A phenylalanine on one helix of the target, an XRE family transcriptional regulator from Pseudomonadota, offers a ring around which several nonpolar side chains of a 94-residue minibinder gather. Each design below makes one or more swaps in the reference, the best binder so far. All structures and binding effects come from computation, not measurement.

Target: MFKNGMRPVHPGEVLREDFQSEMGFSAAALARALNVSTPTVNNILLERGGVSADMALRLAICLDTTPEFWLNLQTAYELRKAEQEHGDEIAAAVHRLVA

Starting binder: DSEELEKLIKEASEKVGMDQDVFKIFLQVLLEHMDDKEEVAREFLKLVIVGDKKRLKELIDELEEIVEERAEEVGRKGFFKIVKRWFEGILEAL

Backbone model:
């Protein structure tokens, strides 16, 4: 089953679908491993908050990734979301500097 | 050529029904440990686009060995699991 949609993909979705579902850990277990509160983890899993640089470092250690993996996901999400919410407005207001 | 590569990424991601941004990030994880990044990416993407499951599976088997070895060397075993699941999803989509 494909997750093909037009909406931005939040890093929390990747954390749920590609790590939590596959590895079978709870939010509480992840919070203990990350040395943060369970609400902090839930904010990411429920897509209420993004992945900060601090969290990217923690996730990289905990899940054997790079911090860049998480930050790249966050950047793609933020860029796609900004394009959807403000893209036409920005394109209409901003012009090329040297021309 | 980066413009051709971006077009291949778009076509491959559409073929398997995966978000293009996420597909590209997983591709970058795969390629981070390869010596011949552009050649590997082009061969992989073309096989996905064409849907040649047999050749794609043969390439995937080779790539999994490289990723597994490199992931153990640098202590990033999570990447091997991510790449392996991504490959499985691609093969199932085809």
């Amino acid at each position: 089953m494909f997750k093909n949609g037009m909406r931005p993909v939040h890093p929390g979705e990747v954390l749920r679908e590609d790590f939590q579902s596959e590895m079978g850990f709870s939010a509480a277990a992840l919070a203990r491993a990350l040395n943060v509160s369970t609400p902090t983890v839930n904010n990411i899993l429920l897509e209420r908050g993004g992945v900060s640089a601090d969290m990217a470092l923690r996730l990289a250690i905990c899940l054997d990734t790079t911090p860049e993996f998480w930050l790249n996901l966050q950047t793609a999400y933020e860029l796609r979301k900004a394009e959807q919410e403000h893209g036409d407005e920005i394109a209409a207001a901003v012009h090329r500097l040297v021309a | 050529d980066s413009e051709e590569l971006e077009k291949l990424i778009k076509e491959a991601s559409e073929k398997v029904g995966m978000d293009q941004d996420v597909f590209k990030i997983f591709l970058q994880v795969l390629l981070e440990h390869m010596d011949d990044k552009e050649e590997v990416a082009r061969e992989f993407l073309k096989l996905v686009i064409v849907g040649d499951k047999k050749r794609l599976k043969e390439l995937i088997d080779e790539l999994e060995e490289i990723v597994e070895e490199r992931a153990e060397e640098v202590g990033r075993k999570g990447f091997f699991k991510i790449v392996k699941r991504w490959f499985e999803g691609i093969l199932e989509a085809l």

## Design 1: M18L, V22W, A93M

I'd call M18L, V22W and A93M together a heavy loser for predicted binding. The binder no longer settles into a reliable pose. Of the original residues, only Val22 has a steady partner, target Val9. Tryptophan may be too large there, but its effect cannot be separated from the others.

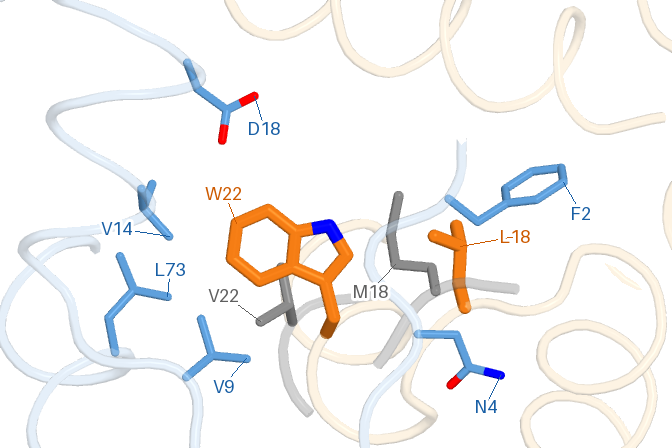
V22W and M18L, overlaid on the earlier pose near target Phe2, Val9 and Val14, with old side chains gray, new ones orange and target residues blue. These views use one predicted model apiece and draw its polar contacts as dashes; only those that persist from model to model count as bonds in the text.

## Design 2: D21Q

The D21Q variant is predicted to perform better than the reference, and replaces it. In binder helix 2, Asp21 rests against target Ala76 and Arg80, forming a salt bridge with the latter, whereas Gln21 only grazes Ala76. Elsewhere, binder Arg85 gains packing on target Asp18, and binder Asp19 leaves target Val9. These contacts do not readily explain the gain.

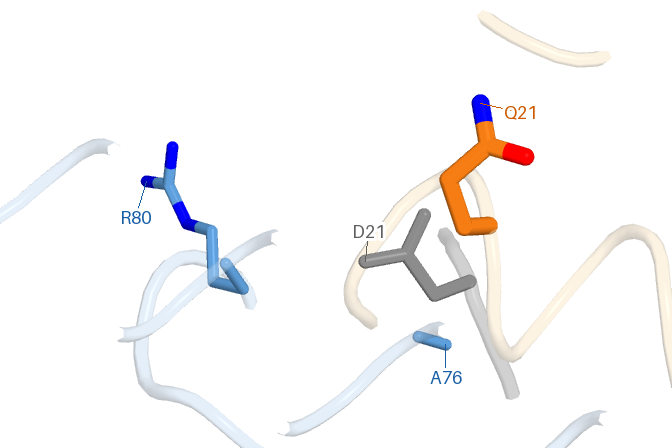
D21Q beside target Ala76 and Arg80.

## Design 3: K81I

K81I, placed in the reference, shifts predicted binding very favorably and is carried forward. Lys81, in binder helix 5, hardly reaches target Met23, while isoleucine nestles against Phe19, Glu22 and Met23. A branched hydrocarbon probably covers this largely nonpolar patch better than a flexible, charged chain. The binder backbone also gains hydrogen bonds, from Lys77 to target Asp64 and from Gly78 to target Leu63.

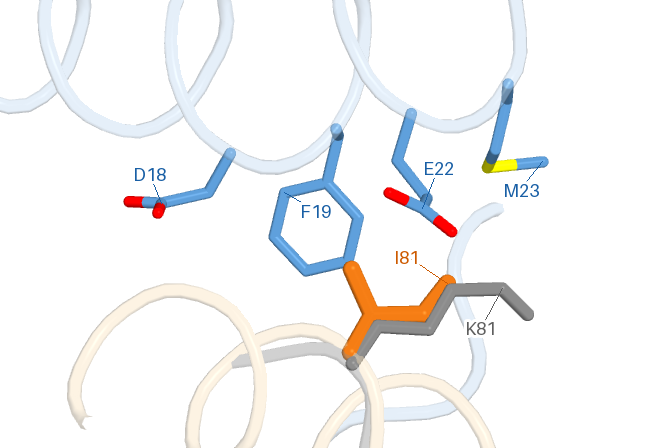
K81I with target Phe19, Glu22 and Met23.

## Design 4: F26Y

F26Y, in binder helix 2, has a roughly neutral influence on modelled binding and is not kept. Both rings lie against target Met1 and Phe69. Tyrosine gives up contact with target Val14 and adds a hydrogen bond to target Asp18, while binder Lys77 loses its backbone bond. Gains and losses may cancel.

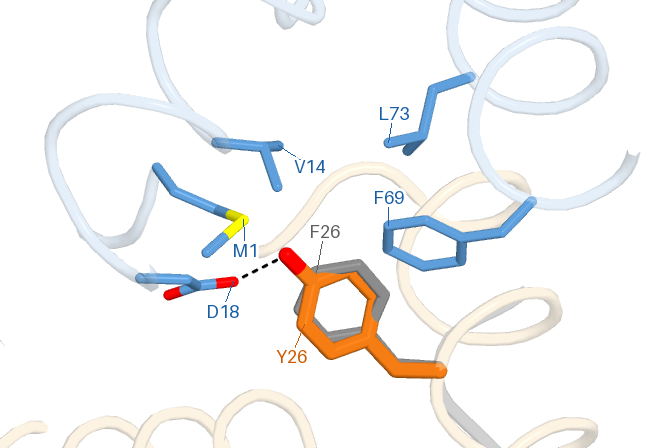
F26Y among target Met1, Val14, Asp18 and Phe69.

## Design 5: D1S

With D1S in place, computed binding is about the same, so the reference stands. Neither aspartate nor serine at the binder's amino terminus makes lasting contact with the target.

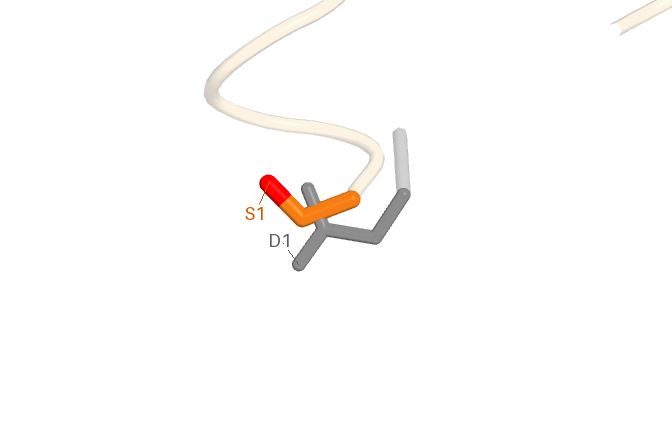
D1S, with no target residue near enough to draw.

## Design 6: M18Y

The thing to know about M18Y is that it weakens the predicted interaction. In the reference, binder Met18 extends from a loop onto target Met1 and Phe2. Tyrosine retains only Phe2, although binder Asp19 gains a backbone hydrogen bond with target Gly5. A rigid ring may follow this surface less well than pliable methionine.

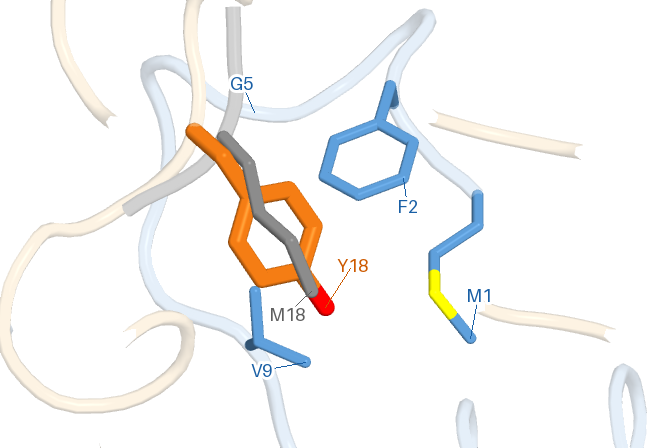
M18Y near target Met1, Phe2 and Gly5.

## Design 7: V29I, F79V, I81V

I'd call the combination of V29I, F79V and I81V a loser by a wide margin in modelled binding. Binder position 29 still meets target Phe69. Val79 makes a backbone hydrogen bond with target Asp64 but lacks the packing of Phe79 on target Thr65, Thr66 and Phe69. Val81 keeps only target Phe19. Thinner packing along helix 5 is a plausible cause, though no one swap can be blamed.

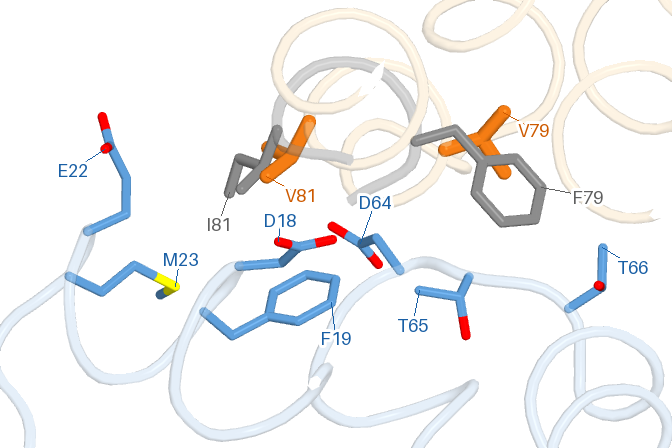
I81V and F79V with target Phe19, Glu22, Met23, Asp64, Thr65 and Thr66.

## Design 8: R85N

The R85N variant performs far worse than the reference in the predictions. From binder helix 5, Arg85 hydrogen-bonds to the backbone of target Glu17, lies along Asp18 and Glu22, and pairs its charge with Glu22. Asparagine manages just a hydrogen bond to the target's Asp18 backbone, and binder Lys77 and Gly78 lose their backbone bonds. This acidic stretch seems to reward reach and positive charge.

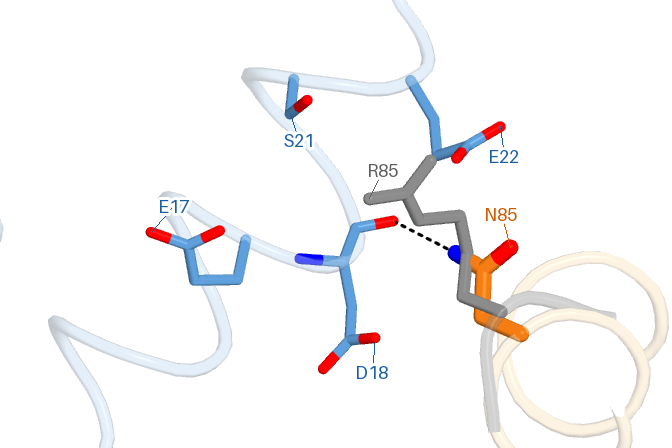
R85N facing target Glu17, Asp18 and Glu22.

## Design 9: G75L, F79E, I81K

G75L, F79E and I81K, introduced together, shift expected binding very unfavorably. Binder loop position 75 skims target Asp64 either way. Glu79 exchanges the ring's packing for faint contacts with target Asp64, Thr65 and Thr66, and Lys81 holds only target Met23. Undoing the swap of design 3 probably contributes, but the share of each change is unknown.

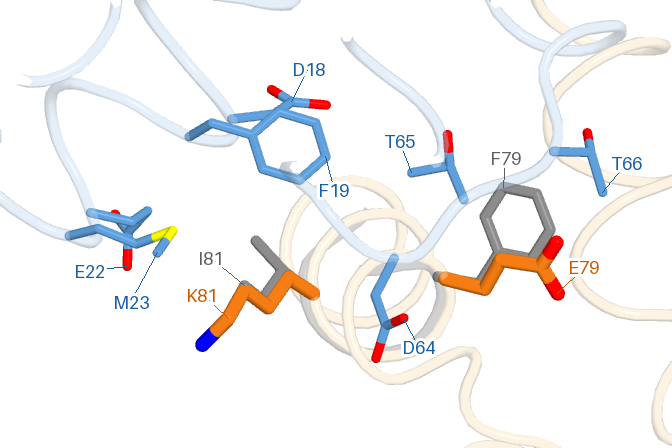
F79E and I81K near target Phe19, Met23, Asp64, Thr65 and Thr66.

## Design 10: K77E

K77E, at the start of binder helix 5, is predicted to disfavor binding. Lys77 leans on target Asp64 and hydrogen-bonds to it through the backbone, while glutamate makes only glancing contact. Repulsion between the two carboxylates is a likely reason.

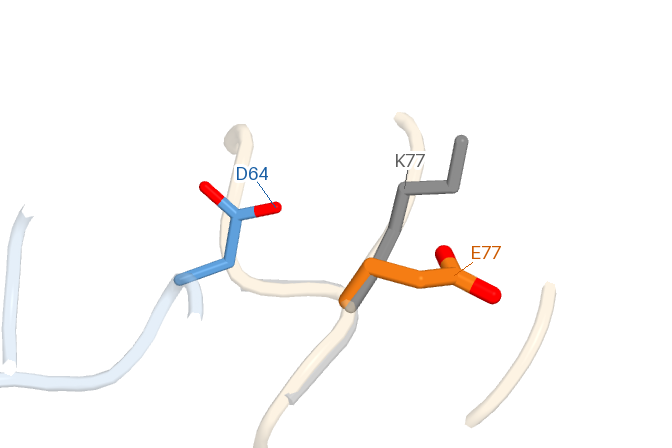
K77E beside target Asp64.

## Design 11: I81F

With I81F in place, modelled binding is weaker than for the reference. The ring merely brushes target Asp18 and Glu22, giving up isoleucine's fit against Phe19, Glu22 and Met23. Binder Lys77 also loses its backbone bond, and Ile82 its packing on target Asp18. Shape appears to matter here as well as hydrophobicity.

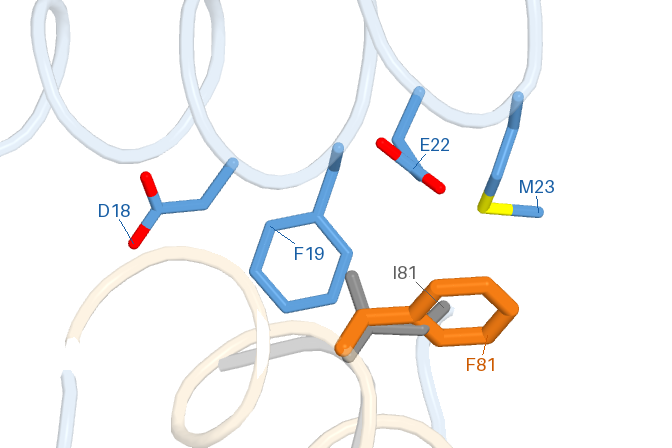
I81F with target Asp18, Phe19, Glu22 and Met23.

## Design 12: D19T, F26N, G78N

The main point about D19T, F26N and G78N is that together they greatly weaken the computed interaction. No dependable pose emerges. In the reference, binder Asp19 forms a salt bridge with target Arg80, binder Phe26 covers target Met1, Val14 and Phe69, and binder Gly78 bonds backbone to backbone with target Leu63 and Asp64. That close approach may leave no room for a side chain, but any of the swaps could be responsible.

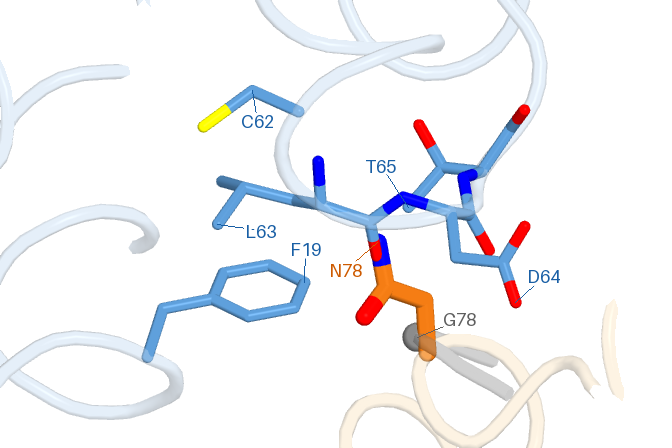
G78N, overlaid on the earlier pose near target Leu63, Asp64 and Thr65.

## Design 13: M18S

I'd call M18S a loser for predicted binding. Serine scarcely reaches target Phe2 and Gly5, losing methionine's packing on Met1 and Phe2, and binder Lys77 again loses its backbone bond. Taken with the tyrosine result, this suggests that the position needs a long, flexible, nonpolar chain.

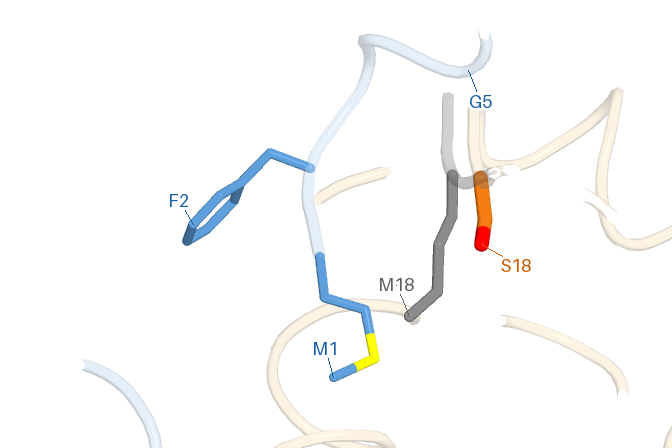
M18S near target Met1, Phe2 and Gly5.

## Design 14: G17S, V22L, I81V

The variant carrying G17S, V22L and I81V is computed to perform far worse than the reference. Binder Gly17, in a loop, shares a backbone hydrogen bond with target Gly5, whereas serine only grazes target Met6. Binder position 22 stays on target Val9, and Val81 reaches target Phe19 and Glu22 but not Met23. Either loss could matter, and neither is tested alone.

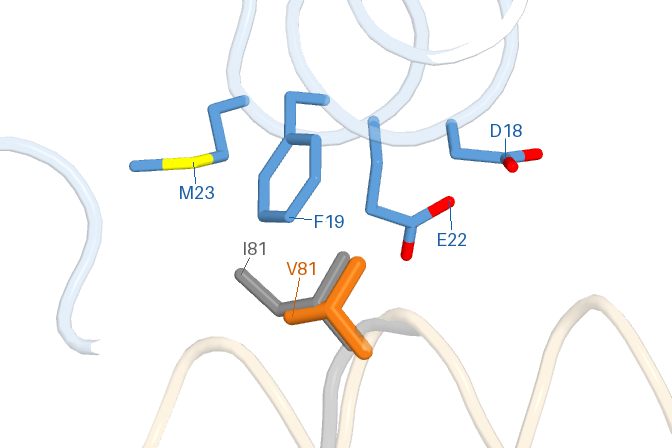
I81V with target Phe19, Glu22 and Met23.

## Design 15: F26Y, K77S, F79D

F26Y, K77S and F79D jointly shift predicted binding favorably, and all enter the reference. Binder Tyr26 again trades target Val14 for a hydrogen bond to target Asp18. Ser77 hydrogen-bonds to target Asp64 without lysine's packing. Asp79 touches target Asp64, Thr65 and Thr66 only lightly, so the ring is dispensable in this setting. Binder Ile82 moves from target Asp18 to Thr65, and binder Arg85 loses its salt bridge. Since F26Y alone is neutral, the gain presumably involves the other swaps, but the contacts do not settle how.

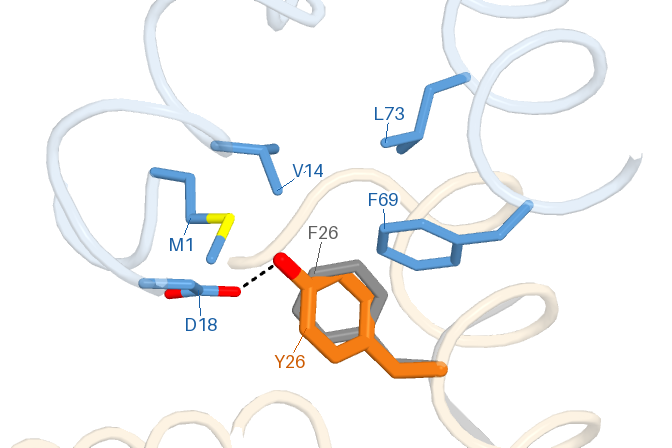
F26Y among target Met1, Val14, Asp18 and Phe69.

## Design 16: S77H

S77H has an essentially neutral influence on expected binding, and serine stays. Histidine replaces the hydrogen bond to target Asp64 with a passing touch, and binder Tyr26 slips off target Phe69. The serine's bond therefore seems not to be essential.

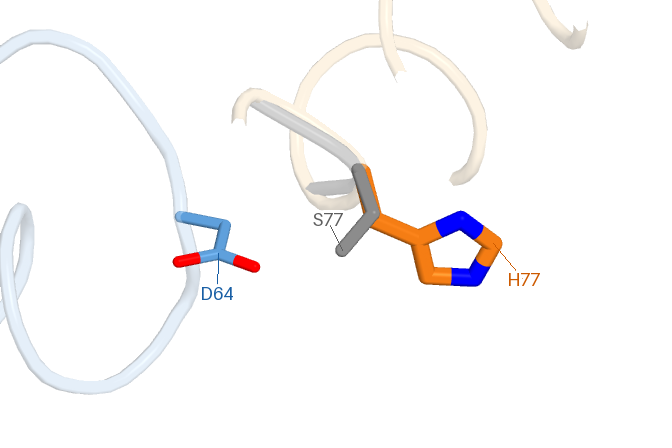
S77H beside target Asp64.

## The resulting binder

Design 15 is the best overall. It carries D21Q, F26Y, K77S, F79D and K81I, and is predicted to bind far better than the start, with a confidently modelled interface.

Final binder: DSEELEKLIKEASEKVGMDQQVFKIYLQVLLEHMDDKEEVAREFLKLVIVGDKKRLKELIDELEEIVEERAEEVGRSGDFIIVKRWFEGILEAL

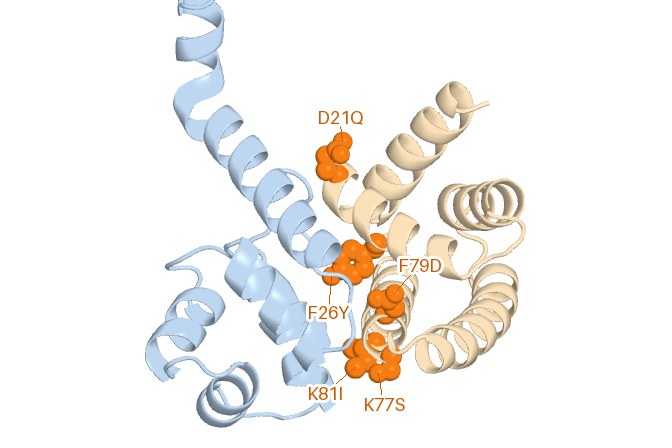
The final complex, with the target pale blue, the binder pale orange and side chains that differ from the start as orange spheres.

## What the target wants

The predictions favor closely fitted nonpolar side chains bordered by polar contacts. The clearest preferences lie in binder helix 5: isoleucine at 81, rather than lysine or phenylalanine, for target Phe19 and Met23, and a long, positive arginine at 85 for target Glu17, Asp18 and Glu22. At binder position 18, methionine suits the target's amino terminus better than tyrosine or serine.

Binder Ile25, Val29, Ile82 and either phenylalanine or tyrosine at 26 surround target Phe69. Binder Gly17 and Gly78 make backbone hydrogen bonds with target loops and, like binder Val22, seem prudent to keep, although they are changed only in combinations. Binder position 77 accepts lysine, serine or histidine, but the predictions advise against glutamate there, next to target Asp64.